The target is a DUF433 domain-containing protein from Candidatus Lokiarchaeota archaeon.

Target sequence: MSDLIESNPEILGGKPVIKGTRIPVALIYELVGLNYAIDEIQKEYPHLDRQILLKVIELGNDALKNLSQVNLDNILSKEVQ

Starting minibinder sequence: SLAEKYLKEAEKIVKNIAKEEPSPESNKLERIAKRAKKQVEKAIKAGNEKEAIKTVKNLVEVLIFEIVDFFGEDAAKELEELLKEVKELEKNQ

A model of the two together, with the target as the first chain:
């Protein structure tokens, strides 16, 4: 993950970006939400290669799997770390 | 529908930018907006207002990023206000 995503306070206020770019990770998920395929994302952002986009999408999918296995109410109510 | 209302507001903002600043950057904004319009229309035809609103939210978030990146934060102020309205609408669905 450290070779995929980075944060820099000088870039978008420290929002997570794809390493070596100014592209927020959230942008990829928003484009997927607009029904973009990977090739279509690459057309708009040609400096993002297919392997990077696949890893970013896998990261989001893994996070959603973990959330579906966890009681979200418990997380929100306990102020857990 | 309210989703179509907010979509039209976002499209108006993009059209105004493209009219004042014709460029590859403004063409990109128009392509993204046109794609979102197709998805909103599909969602409305399917009776899925929640999906339509989510699509508009995703569009506005992408446009804000692109406009701030290309034209600066002041250029995105109208879209920032629109995003607040769309997020509130999404919560009420």
């Amino acid at each position: 993950m450290s070779d995929l995503i980075e944060s820099n306070p000088e870039i978008l206020g420290g929002k997570p970006v794809i390493k070596g770019t100014r592209i927020p990770v959230a942008l990829i998920y928003e484009l997927v939400g607009l029904n973009y395929a990977i090739d279509e994302i690459q057309k708009e952002y040609p400096h993002l290669d297919r392997q990077i986009l696949l890893k970013v999408i896998e990261l989001g999918n893994d996070a959603l799997k973990n959330l579906s296995q966890v009681n979200l109410d418990n997380i929100l109510s306990k102020e857990v770390q | 529908s309210l989703a179509e209302k907010y979509l039209k507001e976002a499209e108006k903002i993009v059209k105004n930018i493209a009219k004042e600043e014709p460029s590859p950057e403004s063409n990109k904004l128009e392509r993204i907006a046109k794609r979102a319009k197709k998805q909103v229309e599909k969602a409305i035809k399917a009776g899925n207002e929640k999906e339509a609103i989510k699509t508009v939210k995703n569009l506005v978030e992408v446009l804000i990023f692109e406009i701030v990146d290309f034209f600066g934060e002041d250029a995105a102020k109208e879209l920032e206000e629109l995003l607040k309205e769309v997020k509130e609408l999404e919560k009420n669905q």

All structures and outcomes below are computational predictions, and none has been confirmed by experiment.

The first variant is R31K+E66F. In the starting binder, Arg31 on helix 2 forms a salt bridge with target Glu44, and Glu66 on helix 3 rests against and hydrogen-bonds to target Tyr45. The variant ranks far lower, and the starting design remains the parent sequence. No reliable complex is predicted. Phenylalanine cannot accept the tyrosine's hydrogen bond, and lysine has less reach than arginine, so either substitution could be responsible.

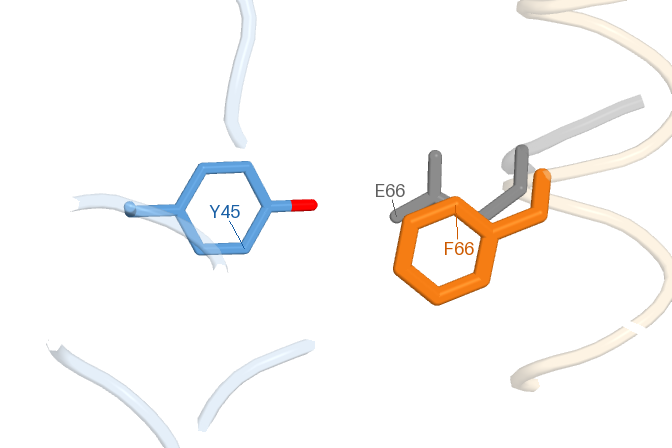
E66F is shown with target Tyr45; in the close-ups, the old side chain is gray, the new one orange and target residues blue. Each close-up shows one of several predicted models, with close polar atoms joined by dashes; a bond that most other predictions lack is treated as absent in the text.

K28H+R35V+E66W changes Glu66 again, along with two residues of helix 2. Binder Lys28 lies against target Glu44 and Tyr45 and hydrogen-bonds to the Glu44 backbone. Binder Arg35 pairs with target Glu40, touches Tyr36 and hydrogen-bonds to the backbone of Leu34 and Asn35. This combination underperforms severely in silico, and its placement on the target is uncertain. Losing two long, basic side chains beside an acidic surface is a plausible cause, as is the bulky ring at 66.

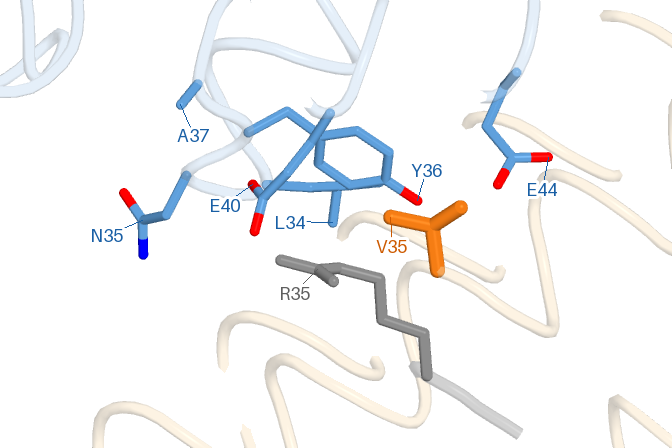
R35V is shown near target Leu34, Asn35, Tyr36 and Glu40.

R31W+R35L+L59I replaces the arginines paired with target Glu44 and Glu40, plus a helix 3 leucine that only grazes target Leu34. It ranks far below the parent sequence, with no dependable binding mode. Hydrophobic side chains can form neither salt bridge, which probably matters more than the conservative change at 59.

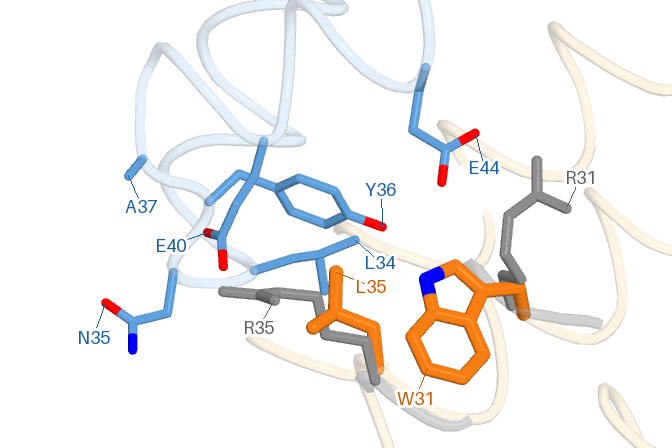
R35L and R31W are superimposed on the parent's pose, with target Asn35, Tyr36, Glu40 and Glu44.

In I32L+F65M+E66K, the original binder Ile32 brushes target Leu34 and Tyr36, Phe65 sits against target Leu12, Ile23, Pro24 and Leu27, and Glu66 engages target Tyr45. The variant ranks lower. Leu32 now meets target Tyr36, Lys66 keeps a hydrogen bond to Tyr45 while pairing with Glu44, and binder Asn58 gains contacts with target Glu30 and Gly33. However, Met65 trades Leu12 and Ile23 for Ala26 and Glu30, and binder Lys28 loses its hold on Glu44 and Tyr45. These losses seem to outweigh the gains, perhaps because Lys66 competes with Lys28 for the same region.

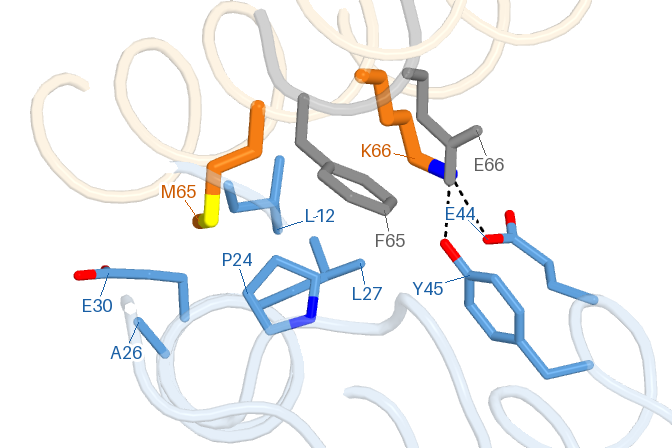
F65M and E66K are shown with target Leu12, Pro24, Leu27, Glu30, Glu44 and Tyr45.

K28R+T55A+D69E alters the lysine beside target Glu44 and Tyr45, a helix 3 threonine at the edge of target Leu34, and a helix 3 aspartate paired with target Arg22. It outperforms the starting design in silico and becomes the parent sequence. Arg28 preserves the lysine's contacts, Ala55 stays peripheral, and Glu69 retains the salt bridge while also lying along Arg22. Binder Ala36 gains contact with target Leu34, and binder Gln39 leaves target Asn35. The longer side chains may reach their partners more comfortably without changing charge, although no single substitution can be credited.

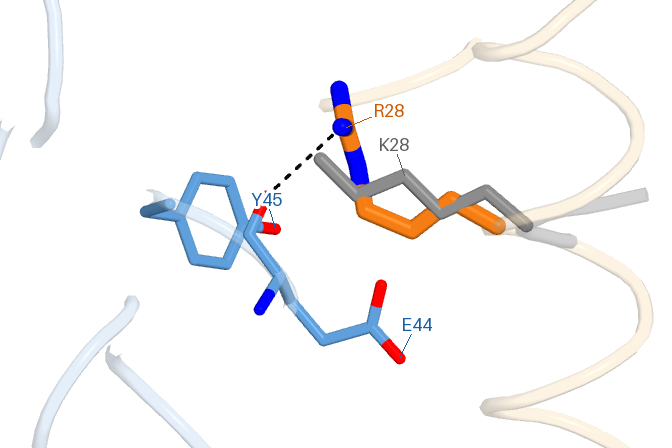
K28R is shown with target Glu44 and Tyr45.

R28Q+F65R replaces the new Arg28 and the phenylalanine that now covers target Leu12, Pro24 and Leu27. The result ranks below the parent sequence. Gln28 still hydrogen-bonds to target Glu44 but no longer rests against it or Tyr45. Arg65 forms a salt bridge with target Glu30 and still touches Leu27, yet leaves Leu12 and Pro24 and approaches the like-charged Lys15. Binder Ala36 also loses target Leu34. The added polar bonds apparently fail to offset the lost nonpolar contact.

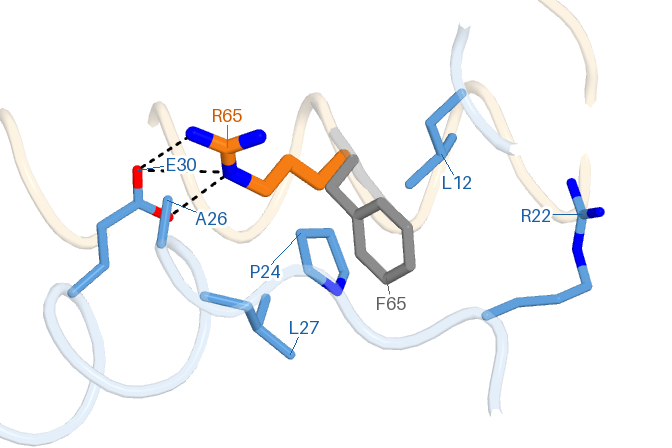
F65R is shown with target Leu12, Pro24, Leu27 and Glu30.

I32Y+A36E concerns two helix 2 residues: Ile32 lightly touches target Leu31, Leu34, Tyr36 and Tyr45, while Ala36 sits against target Leu34. The variant underperforms by a wide margin and has no trustworthy docked structure. Both replacements are larger and may crowd the interface, and the glutamate would put a charge against a hydrophobic side chain.

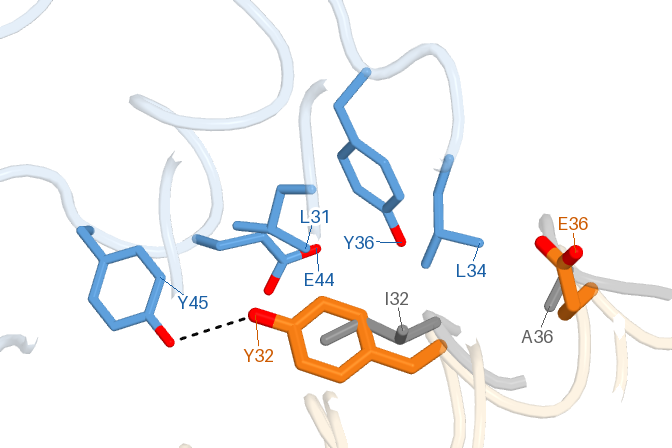
I32Y and A36E are shown with target Leu31, Leu34, Tyr36 and Tyr45.

In the parent of Q39V+V62I, Gln39 on helix 2 touches target Leu34, and Val62 on helix 3 contacts target Leu27, Glu30 and Leu31. This variant ranks higher and is carried forward as the parent sequence. Both new residues keep the same partners, and binder Arg35 now also lies against target Leu34. Valine probably suits that leucine better than a polar amide does, and isoleucine's extra carbon may fill space near Leu27 and Leu31. Their separate contributions are unknown.

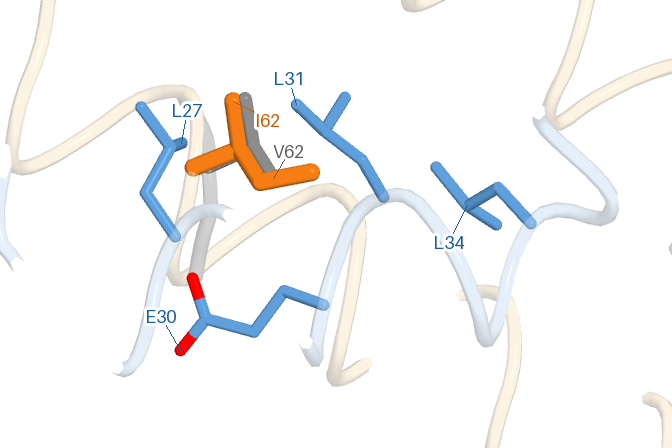
V62I is shown with target Leu27, Glu30, Leu31 and Leu34.

R28Y+R31V+A55V removes both binder arginines that engage target Glu44 and enlarges the alanine bordering target Leu34. Its rank is much lower, and the prediction settles on no credible complex. The likeliest explanation is that Glu44 loses its basic partners, although crowding at 55 cannot be excluded.

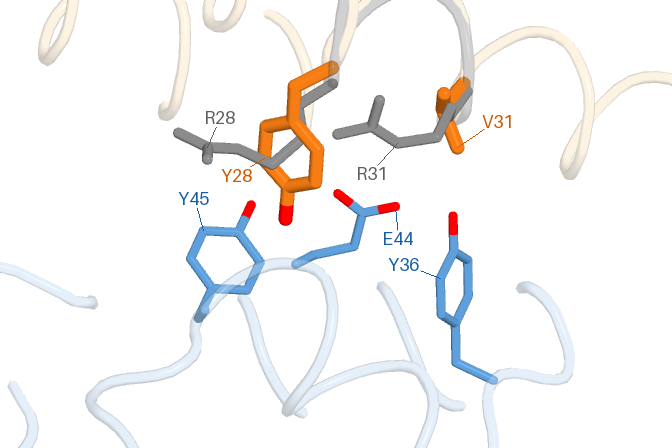
R28Y and R31V are overlaid on the parent's pose, with target Tyr36, Glu44 and Tyr45.

R31F+R35Q+E69I changes the binder residues that form salt bridges with target Glu44, Glu40 and Arg22, respectively. It underperforms heavily in silico, leaving the binding mode unresolved. Glutamine can still donate hydrogen bonds, but none of the replacements is charged, which suggests that the ion pairs collectively help position the binder.

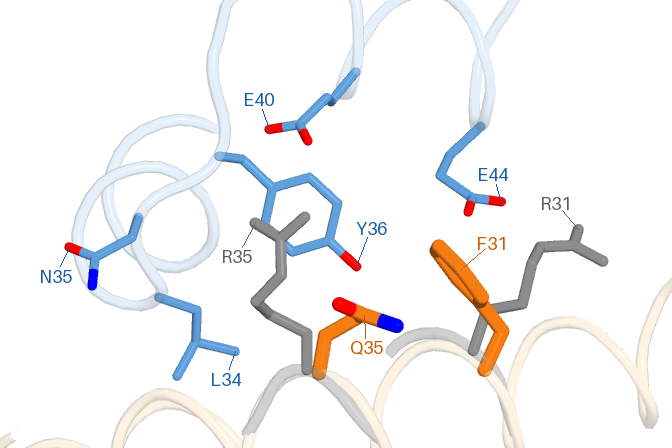
R35Q and R31F are superimposed on the parent's pose, with target Asn35, Tyr36, Glu40 and Glu44.

I62L+E69G acts on helix 3, where Ile62 contacts target Leu27, Glu30 and Leu31, and Glu69 pairs with target Arg22. The pair ranks far lower and yields no convincing pose. Glycine removes the acidic partner of Arg22 and tends to destabilize helices. Leucine also branches differently from valine and isoleucine, so a poorer fit at 62 may contribute.

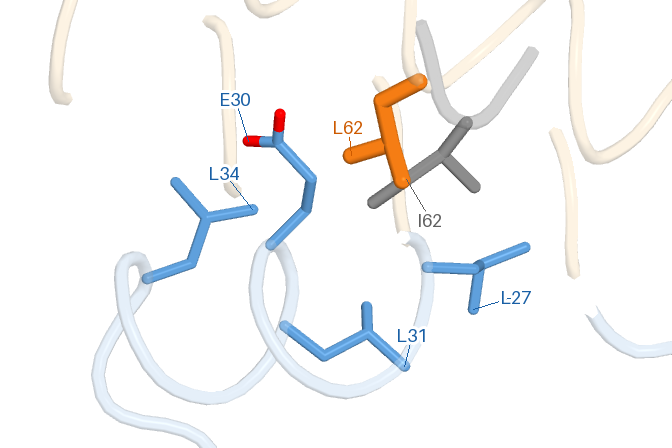
I62L is shown with target Leu27, Glu30, Leu31 and Leu34.

I44L+N58F combines a helix 2 position that has no persistent target contact with a helix 3 asparagine lying against target Glu30 and Leu34. The variant ranks about level with the parent sequence, which is retained. Leu44 stays out of the interface, while Phe58 keeps the asparagine's partners and adds target Gly33. The site appears to accommodate a ring without benefiting from it.

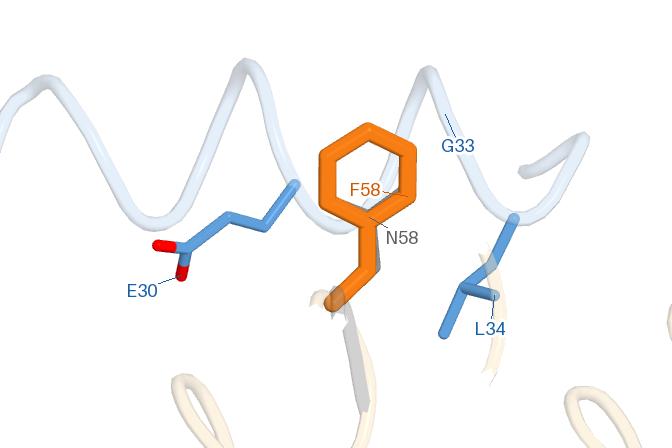
N58F is shown with target Glu30, Gly33 and Leu34.

N58S+L59M+E69R replaces the same asparagine, the leucine grazing target Leu34 and the glutamate paired with target Arg22. It ranks far lower, although a complex is still predicted. Ser58 keeps its neighbors and hydrogen-bonds to target Glu30, Met59 remains marginal, and binder Arg28 gains a salt bridge with target Glu44. Arg69, however, only skims target Arg22, Ile23 and Tyr45. Exchanging an ion pair for like charges is the probable cause, consistent with the earlier variants lacking an acid at 69.

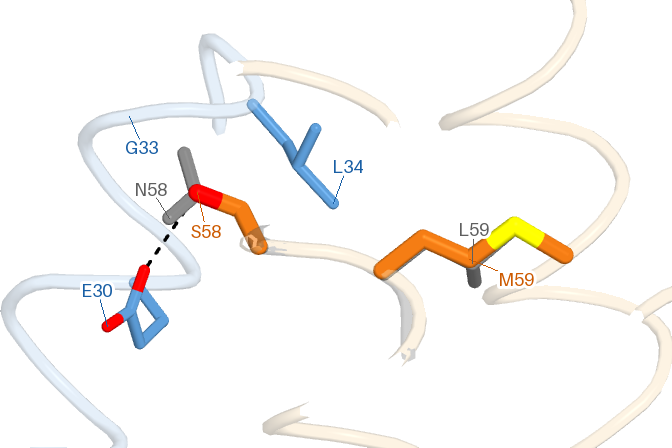
N58S and L59M are shown with target Glu30, Gly33 and Leu34.

N27D+K57R changes one residue on helix 2 and one on helix 3, neither in sustained contact with the target. The ranking is essentially unchanged, and the parent sequence stays. The new side chains also make no lasting contact, which presumably explains their lack of effect.

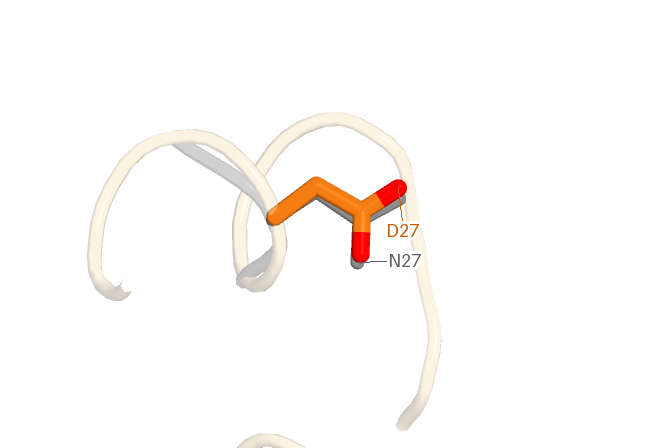
N27D is shown, with no target residue close enough to be drawn.

E25H+N58F pairs a substitution at binder Glu25, a helix 2 residue with no stable target contact, with another replacement of the asparagine beside target Glu30 and Leu34. It neither outperforms nor underperforms appreciably in silico and is not adopted. His25 finds no partner, Phe58 again adds target Gly33, and binder Arg28 forms a salt bridge with target Glu44. Extra contacts evidently need not improve a design, and those seen here do not explain the flat result.

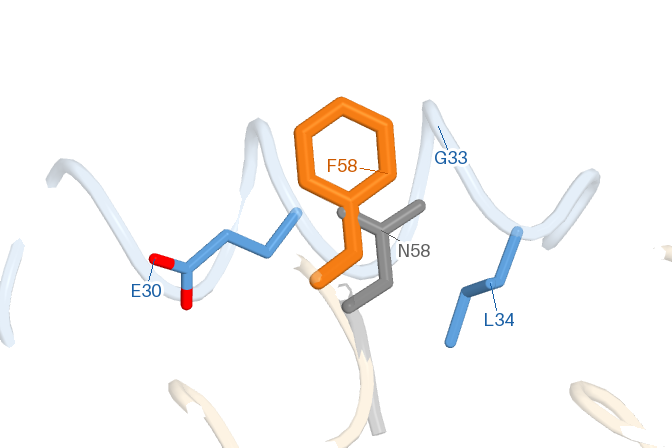
N58F is shown beside target Glu30, Gly33 and Leu34.

R28F+A36L+E61G replaces the arginine against target Glu44 and Tyr45, the alanine against target Leu34, and a helix 3 glutamate that touches the like-charged target Glu30. The variant ranks well below the parent sequence, and no pose can be assigned with confidence. Any relief of repulsion at 61 may be outweighed by the lost hydrogen bond at 28, crowding at 36 or glycine's weakening of the helix.

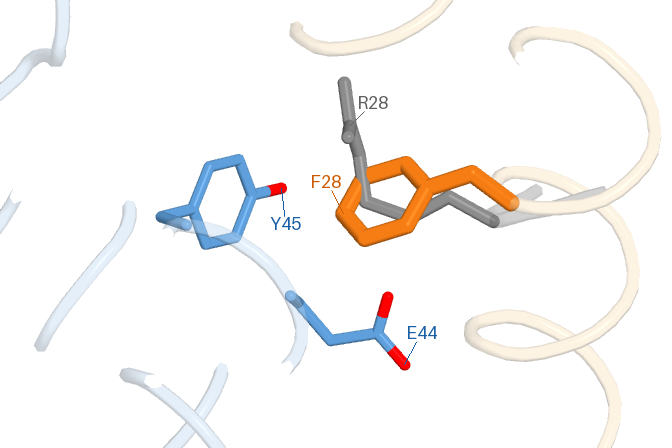
R28F is overlaid on the parent's pose, with target Glu44 and Tyr45.

The best design overall carries K28R+Q39V+T55A+V62I+D69E. It ranks far higher than the starting design, and its interface is predicted with confidence.

Final sequence: SLAEKYLKEAEKIVKNIAKEEPSPESNRLERIAKRAKKVVEKAIKAGNEKEAIKAVKNLVEILIFEIVEFFGEDAAKELEELLKEVKELEKNQ

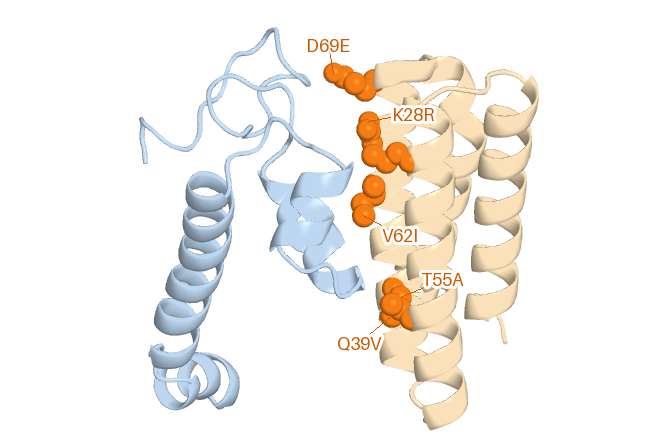
The final complex is shown with the target in pale blue, the binder in pale orange and the side chains that differ from the start as orange spheres.

The predictions favor a binder that covers the target's hydrophobic surface and matches the charges around it, though every position was varied alongside others. On helix 2, they favor long, basic side chains: Arg28 against target Glu44 and Tyr45, Arg31 paired with Glu44, and Arg35 paired with Glu40. Small nonpolar residues, Ala36 and Val39, suit target Leu34. On helix 3, the preferred set is a beta-branched Ile62 against target Leu27 and Leu31, an aromatic Phe65 over Leu12, Ile23, Pro24 and Leu27, Glu66 hydrogen-bonded to Tyr45, and an acid at 69 facing Arg22.

Binder position 58 accepts asparagine or phenylalanine, and the substitutions tried outside the interface make little difference. The predictions disfavor variants that strip the basic residues from helix 2, remove or reverse the charge at 69, replace Phe65, place large rings at 32 or 66, enlarge Ala36 or put glycine in helix 3.